# Mutating a nanobody against a Bacteroidota STAS domain protein

The starting design was a nanobody (VHH) that sat against a helical face of its target, a STAS domain-containing protein from Bacteroidota. All structures and binding outcomes here were computed, not measured.

Target sequence: MSVKSKINLKAIPGKGRENKDKEVILILGGELSVENSSQVRDFLLKNLKAFEKFTLRLSDVVAVDLSILQLLQRFIWDAESLKKATMVEFNLSPDIEAFLEKTGFRPLLSLSTNK

Starting nanobody: QVQLQESGGGLVQPGGSLRLSCAASGLQDLPYGVGWFRQAPGKEREFVAMITDFFGITDYADSVKGRFTISRDNGKNTVYLQMDSLKPEDTAVYYCAADGHNRQYLYDRYPENSWGQGTQVTVSS

Structure prediction before any mutation:
Amino acid sequence: MSVKSKINLKAIPGKGRENKDKEVILILGGELSVENSSQVRDFLLKNLKAFEKFTLRLSDVVAVDLSILQLLQRFIWDAESLKKATMVEFNLSPDIEAFLEKTGFRPLLSLSTNK
Amino acid sequence: QVQLQESGGGLVQPGGSLRLSCAASGLQDLPYGVGWFRQAPGKEREFVAMITDFFGITDYADSVKGRFTISRDNGKNTVYLQMDSLKPEDTAVYYCAADGHNRQYLYDRYPENSWGQGTQVTVSS
């Protein structure tokens, strides 16, 4: 299996009494590019509807482009409109970190909506 | 700054229907969400419905669930509120507001100057 052609999208619901706070960790990794944008969009939409509090975890990312970064930003903004909290965790290679800095998305995605 | 204009209000009998429109313009302040609110005489303005900008997720006040439907027209800056099974208690001036959301002002969802002028809905026999 090739990491370059594969995408990893997983939702890990929070624990406790039937996940009372409706928390979820959304793991996004692999090739986060326009070719997979429909998969990412559908994943984000499904979880935005199902949960109230989100940790977006970017890990094992092989590639990322502006289309995916825009989807993530739109997810955060729509969640804010619904009064749903978001947080973003980055675990990225130096090259991808530099790309986020150059495009200005690193600061935009780093904002937290918690208290 | 988003400029909003409501339309579609009027007089209707109980059980009737109306469709309100909220037209938005203003290229610099595209809304991230649009909400409908209403205010009856002598009462505070109350939330009715909202739709998010990108994913189109909707939310409704309990008093209108199942009767009102909010939607957004693709390719146009127009949001609609379809109101069915209208009741006298739905009588109010209806306002749309754009979520002028700015990251540095996360809790200021509906700035005062983002509201339209309102459209009157009267439900009476």
């Amino acid at each position: 299996m090739s990491v370059k052609s594969k995408i990893n999208l997983k939702a890990i619901p929070g624990k406790g009494r039937e996940n009372k706070d409706k928390e979820v960790i959304l793991i996004l990794g692999g090739e986060l590019s326009v070719e997979n944008s429909s998969q990412v969009r559908d994943f984000l939409l499904k979880n935005l509807k199902a949960f109230e509090k989100f940790t977006l975890r970017l890990s094992d990312v092989v590639a990322v482009d502006l289309s995916i970064l825009q989807l993530l930003q739109r997810f955060i903004w729509d969640a804010e409109s619904l009064k749903k909290a978001t947080m973003v965790e980055f675990n990225l290679s130096p090259d991808i970190e530099a790309f986020l800095e150059k495009t200005g998305f690193r600061p935009l995605l780093s904002l937290s909506t918690n208290k | 700054q988003v400029q909003l204009q409501e339309s579609g209000g009027g007089l209707v009998q109980p059980g009737g229907s109306l469709r309100l429109s909220c037209a938005a313009s203003g290229l610099q302040d595209l809304p991230y969400g649009v909400g409908w609110f209403r205010q009856a005489p002598g009462k505070e303005r109350e939330f009715v419905a909202m739709i998010t900008d990108f994913f189109g997720i909707t939310d409704y006040a309990d008093s209108v669930k199942g009767r009102f439907t909010i939607s957004r027209d693709n390719g146009k800056n127009t949001v609609y509120l379809q109101m069915d099974s209208l009741k006298p208690e739905d009588t109010a001036v209806y306002y749309c507001a754009a979520d002028g959301h700015n990251r540095q002002y996360l809790y200021d969802r509906y700035p005062e100057n983002s509201w339209g002028q309102g459209t009157q809905v009267t439900v009476s026999s």

Numbering runs sequentially along each chain, without an antibody scheme. The binder's CDR2 (T52 to I57) lay against the target's leucines and D78, CDR1 touched target W77, and CDR3 reached target E80 and S81. Each round mutated the best design so far, the baseline.

## Round 1: Y to L at position 32, F to R at 54, R to F at 103

Binder Y32 packed on target W77, and F54 on target R41, L71 and R74. Binder R103 touched target W77 and L111 and formed a salt bridge with E80. Our model suggested that these mutations severely hindered recognition. No reliable pose emerged, and the blame could not be divided.

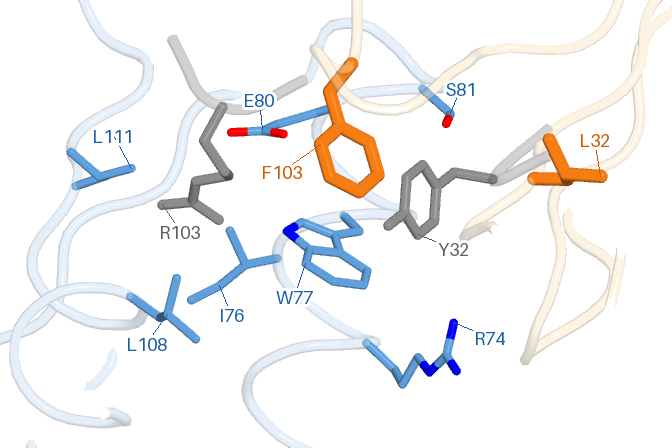
R103F and Y32L overlaid on the baseline pose near target W77 and E80, with old side chains gray, new ones orange and target residues blue. Here and below, any dashes link polar atoms that lie close in one sampled model; a bond that most other predictions lack is treated as absent in the text.

## Round 2: L to T at position 106

Binder L106, in CDR3, only grazed target E80. With this mutation, predicted binding stayed about level. Threonine found no steady contact, and binder Y32 left target W77. Leucine probably contributed little in this pose. The baseline stayed.

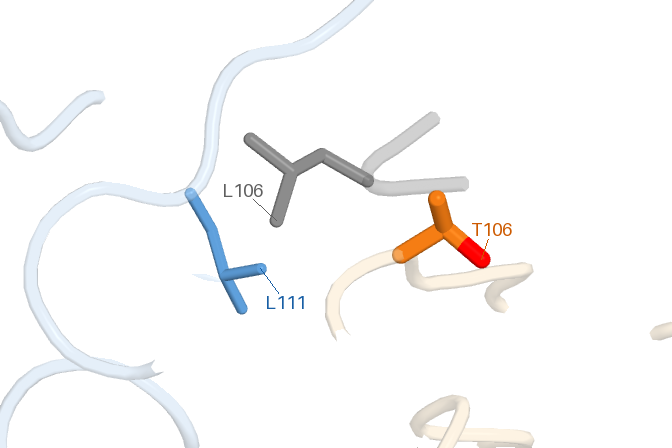
L106T near target L111, with the old binder overlaid on the new pose.

## Round 3: Y to P at position 32, F to E at 55, R to K at 109

Binder Y32 rested on target W77, F55 on target L45, L48, F75 and D78, and R109 on target S81. Judged against the baseline, the trio greatly diminished predicted binding. No pose was trustworthy. Glutamate among leucines and beside an aspartate was a plausible, unisolated cause.

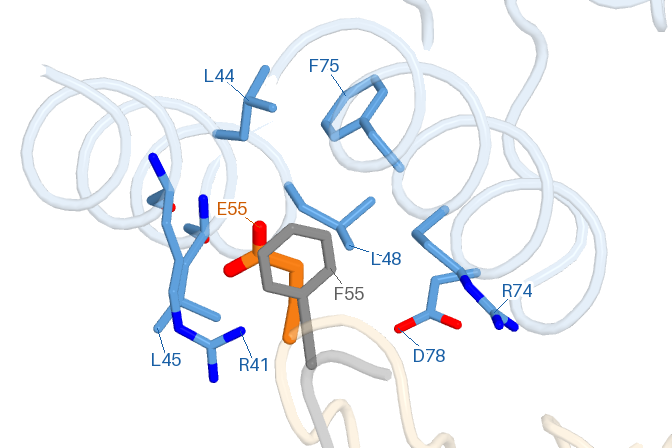
F55E overlaid on the baseline pose among target L45, L48, F75 and D78.

## Round 4: F to D at position 54

Binder F54 lay against target R41, L71 and R74, its backbone hydrogen-bonded to D78. The model suggested that aspartate sharply hindered recognition. The complex had no dependable pose. Nearby arginines apparently could not make up for losing the ring's packing.

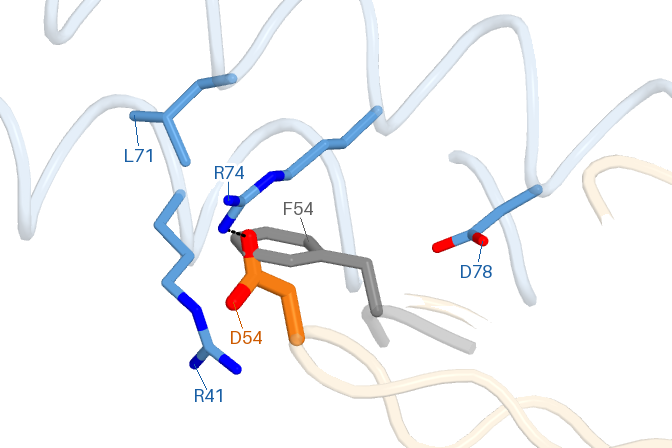
F54D beside target R41, L71, R74 and D78.

## Round 5: T to N at position 52

Binder T52 hydrogen-bonded to target D78 and packed on D78 and L82. With asparagine, predicted binding fell steeply, leaving no convincing pose. Asparagine can hydrogen-bond too, so threonine's short, branched shape probably mattered.

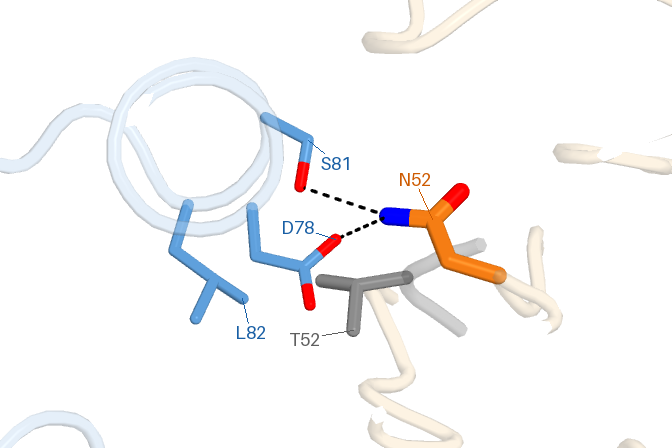
T52N beside target D78, S81 and L82.

## Round 6: F to W at position 54

Binder F54 again started against target R41, L71 and R74. Relative to the baseline, tryptophan gave much weaker predicted binding and no reliable pose. Aromatic character alone seemed insufficient, perhaps because the larger ring did not fit.

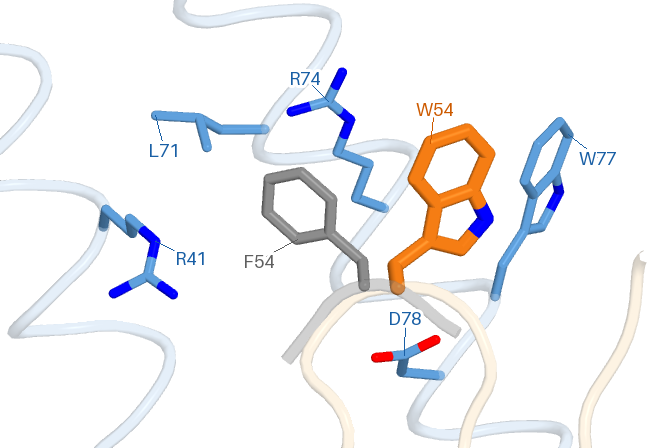
F54W with target R41, L71, R74, W77 and D78.

## Round 7: M to Y at position 50, F to R at 54

Binder M50 touched target S81, while F54 lay between the target's arginines. Our model suggested that the pair badly hindered recognition, and it could not settle on a pose. Charge repulsion at 54 was plausible, though tyrosine may also have contributed.

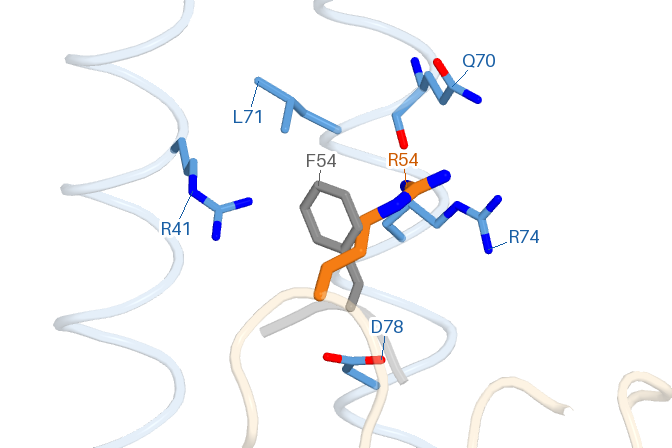
F54R overlaid on the baseline pose near target R41, L71 and R74.

## Round 8: F to L at position 55

Binder F55 nestled against target L45, L48, F75 and D78. With leucine, expected binding dropped heavily, and no credible pose remained. This hydrophobic patch probably needed the ring's size and flat shape.

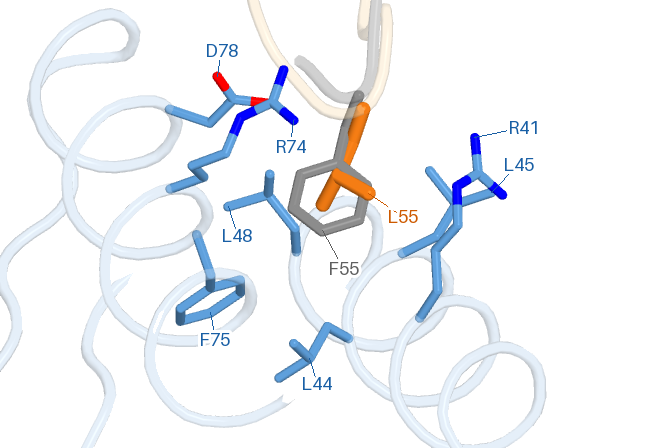
F55L among target L44, L45, L48 and F75.

## Round 9: D to S at position 53, I to V at 57, N to G at 102

Binder D53 formed a salt bridge with target R74, I57 packed on target L45, L48 and L82, and N102 had no steady contact. Against the baseline, these mutations greatly improved predicted binding, and all were carried forward.

The pose shifted. Binder S53 lost the salt bridge but kept the backbone hydrogen bond to target D78, V57 touched target L48, K49 and L82, and G102 stayed free. Binder F54 traded target L71 for packing on W77 and D78, and P31 replaced Y32 against target W77. Removing a negative charge near target D78 may have helped, but no mutation was isolated.

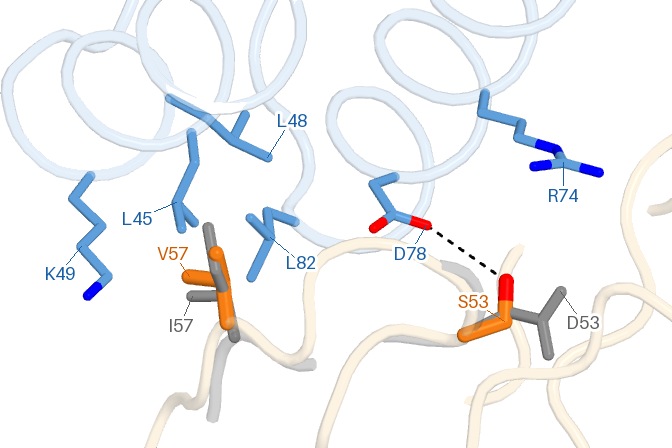
I57V and D53S with target L48, K49, R74, D78 and L82.

## Round 10: T to N at position 52, F to M at 54, Y to F at 107

Binder T52 held target D78 and L82, F54 packed on target R74, W77 and D78, and Y107 lacked steady contacts. The model suggested that this set strongly hindered recognition. No dependable pose appeared, echoing asparagine's result alone in round 5.

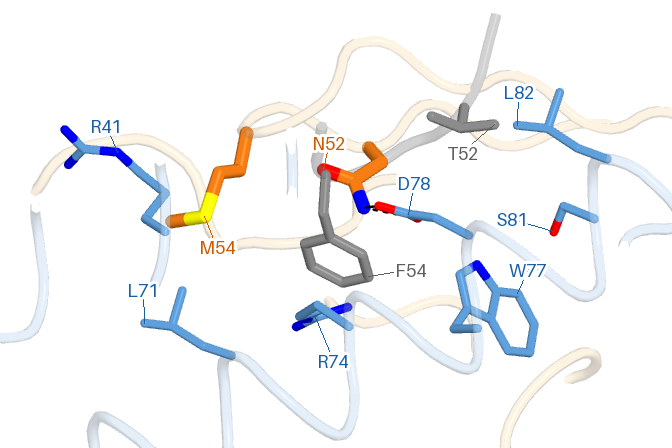
F54M and T52N near target R74, W77, D78 and L82.

## Round 11: Y to S at position 105

Binder Y105 had no lasting target contact. With serine, predicted binding went up, giving a new baseline.

The pose shifted again. Binder S105 packed on target K83, L106 made a backbone-to-backbone hydrogen bond with target S81, and Y107 reached target L82, while P31 left target W77. Removing the bulky ring probably let CDR3 settle closer.

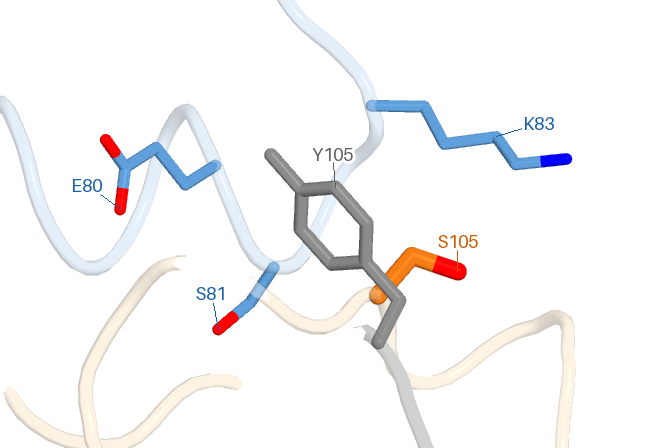
Y105S beside target E80, S81 and K83.

## Round 12: F to A at position 55, V to L at 57, S to R at 105

Binder F55 covered the target patch around L45, L48 and F75, V57 touched target L48, K49 and L82, and S105 met target K83. Compared with the baseline, predicted binding was far poorer, with no trustworthy pose. Losing the ring or placing arginine beside lysine could each explain this.

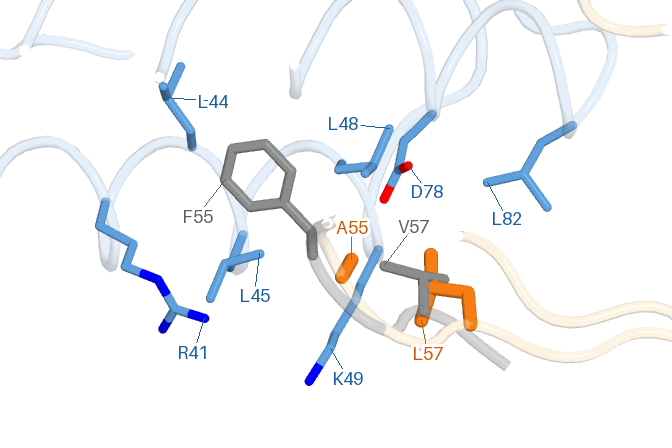
F55A and V57L near target L45, L48, K49 and L82.

## Round 13: L to M at position 30, F to M at 54, L to F at 106

Binder L30 brushed target R74, F54 packed on target R74, W77 and D78, and L106 lay on target S81. Our model suggested that these mutations greatly hindered recognition.

Binder M30 had no steady contact, M54 packed only on target R74, and F106 kept its backbone bond to target S81 without the packing. Binder S53 also lost its bond to target D78. Thinner packing probably contributed, though no single mutation could be blamed.

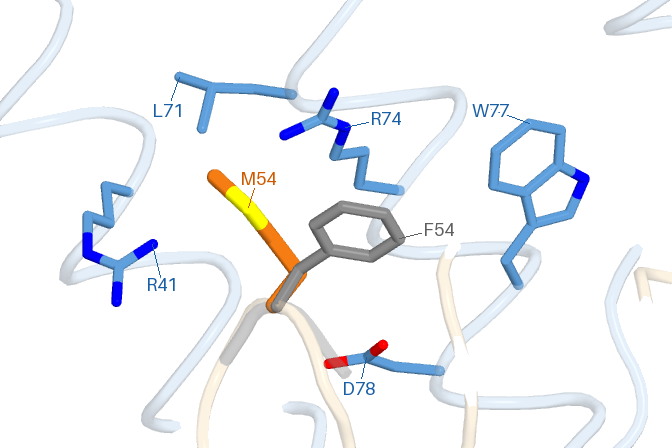
F54M beside target R74, W77 and D78.

## Round 14: D to Y at position 99, Q to G at 104, S to D at 105

Binder D99 hydrogen-bonded to target S81, Q104 skimmed target E80 and S81, and S105 touched target K83. With these mutations, predicted binding went down.

Binder Y99 packed on target S81, and G104 made no steady contact. Binder D105 formed a salt bridge with target K83, but D108 lost its own, and L106 released target S81. The new charge pair seemingly just displaced another while the loop loosened.

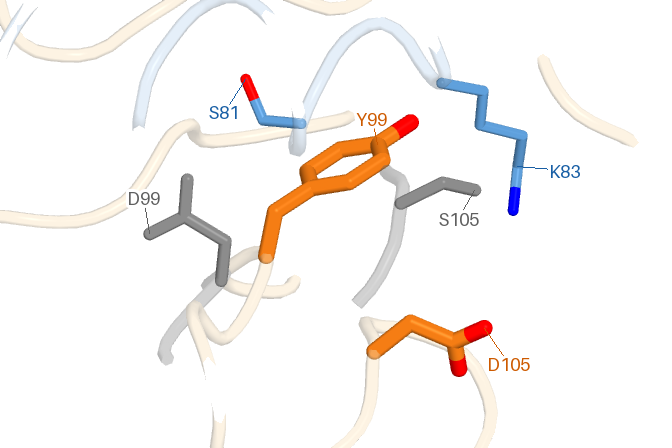
S105D and D99Y near target S81 and K83, with the old binder overlaid on the new pose.

## Round 15: F to R at position 54, F to I at 55

Binder F54 rested on target R74 and W77, F55 covered the target's leucine patch, and both backbones bonded to target D78. Judged against the baseline, the pair sharply diminished predicted binding. No reliable pose survived, consistent with earlier replacements of either ring.

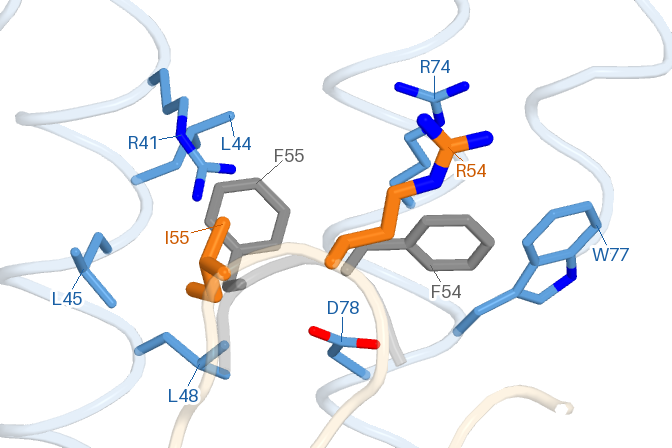
F55I and F54R overlaid on the baseline pose near target L45, L48, R74 and W77.

## Round 16: V to I at position 57, Q to G at 104

Binder V57 packed on target L48, K49 and L82, while Q104 only skimmed target E80 and S81. The model suggested that this pair enhanced recognition, and both were kept.

The restored I57 touched the same residues as valine, and G104 made a backbone hydrogen bond to target E80. Fuller packing or a more flexible loop may have helped. Glycine had made no such bond in round 14, so context seemed to matter.

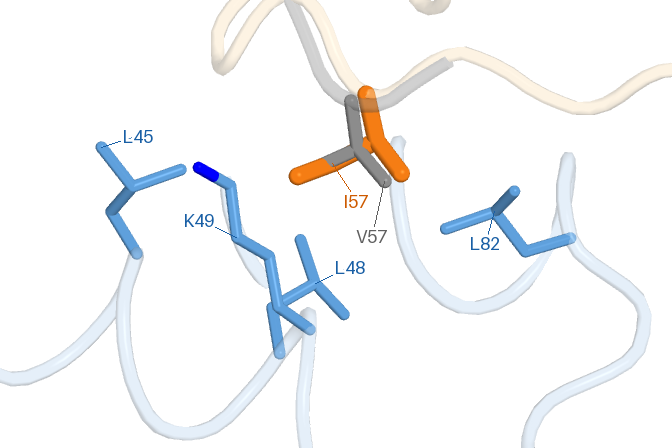
V57I with target L45, L48, K49 and L82.

## Round 17: S to G at position 105, Y to H at 107

Binder S105 hydrogen-bonded to the backbone of target S81 and touched K83, while Y107 packed on target L82 and K83. With both mutations, predicted binding fell steeply, so the baseline stayed.

Both new residues merely grazed the target, and binder G104 lost its bond to target E80. Together, the serine hydroxyl and tyrosine ring had probably steadied the loop.

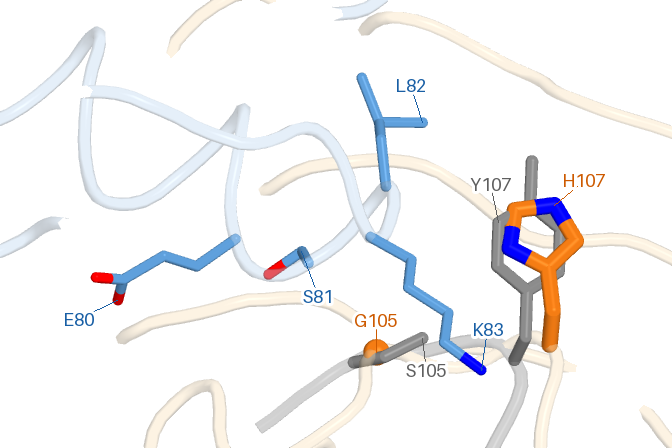
S105G and Y107H near target E80, S81, L82 and K83.

## The final design and what the target wants

The best design came from round 16, with a confidently modelled interface and far better predicted binding than the start. It carried D to S at position 53, N to G at 102, Q to G at 104 and Y to S at 105.

Final nanobody: QVQLQESGGGLVQPGGSLRLSCAASGLQDLPYGVGWFRQAPGKEREFVAMITSFFGITDYADSVKGRFTISRDNGKNTVYLQMDSLKPEDTAVYYCAADGHGRGSLYDRYPENSWGQGTQVTVSS

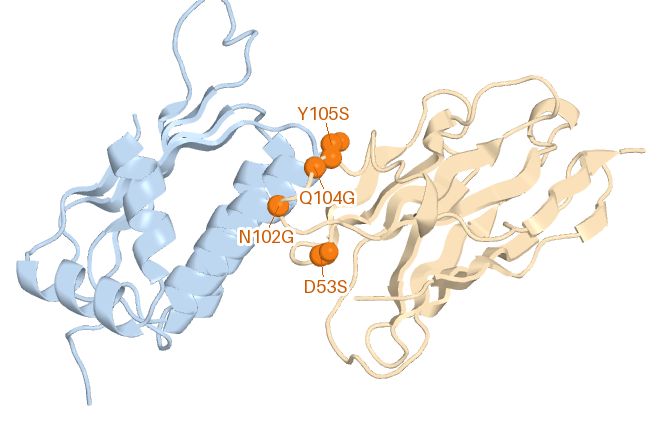
The final complex, with the target pale blue, the binder pale orange and side chains that differ from the start as orange spheres.

The predictions favored a CDR2 anchored on target D78 by binder T52's hydrogen bond and the backbone of positions 53 to 55. They favored phenylalanine at 54 against target R74 and W77, phenylalanine at 55 against target L44, L45, L48 and F75, and a branched hydrophobic residue at 57 beside target L48 and L82.

In CDR3, they favored a close fit along target E80 to K83, with glycine at 104, serine at 105, L106's backbone bonded to target S81, tyrosine at 107 and D108 paired with target K83. They argued against asparagine at 52, tyrosine at 105 and replacing either phenylalanine, even conservatively. Salt bridges alone were a poor guide, since predicted binding rose in a round that removed one and fell in a round that introduced another.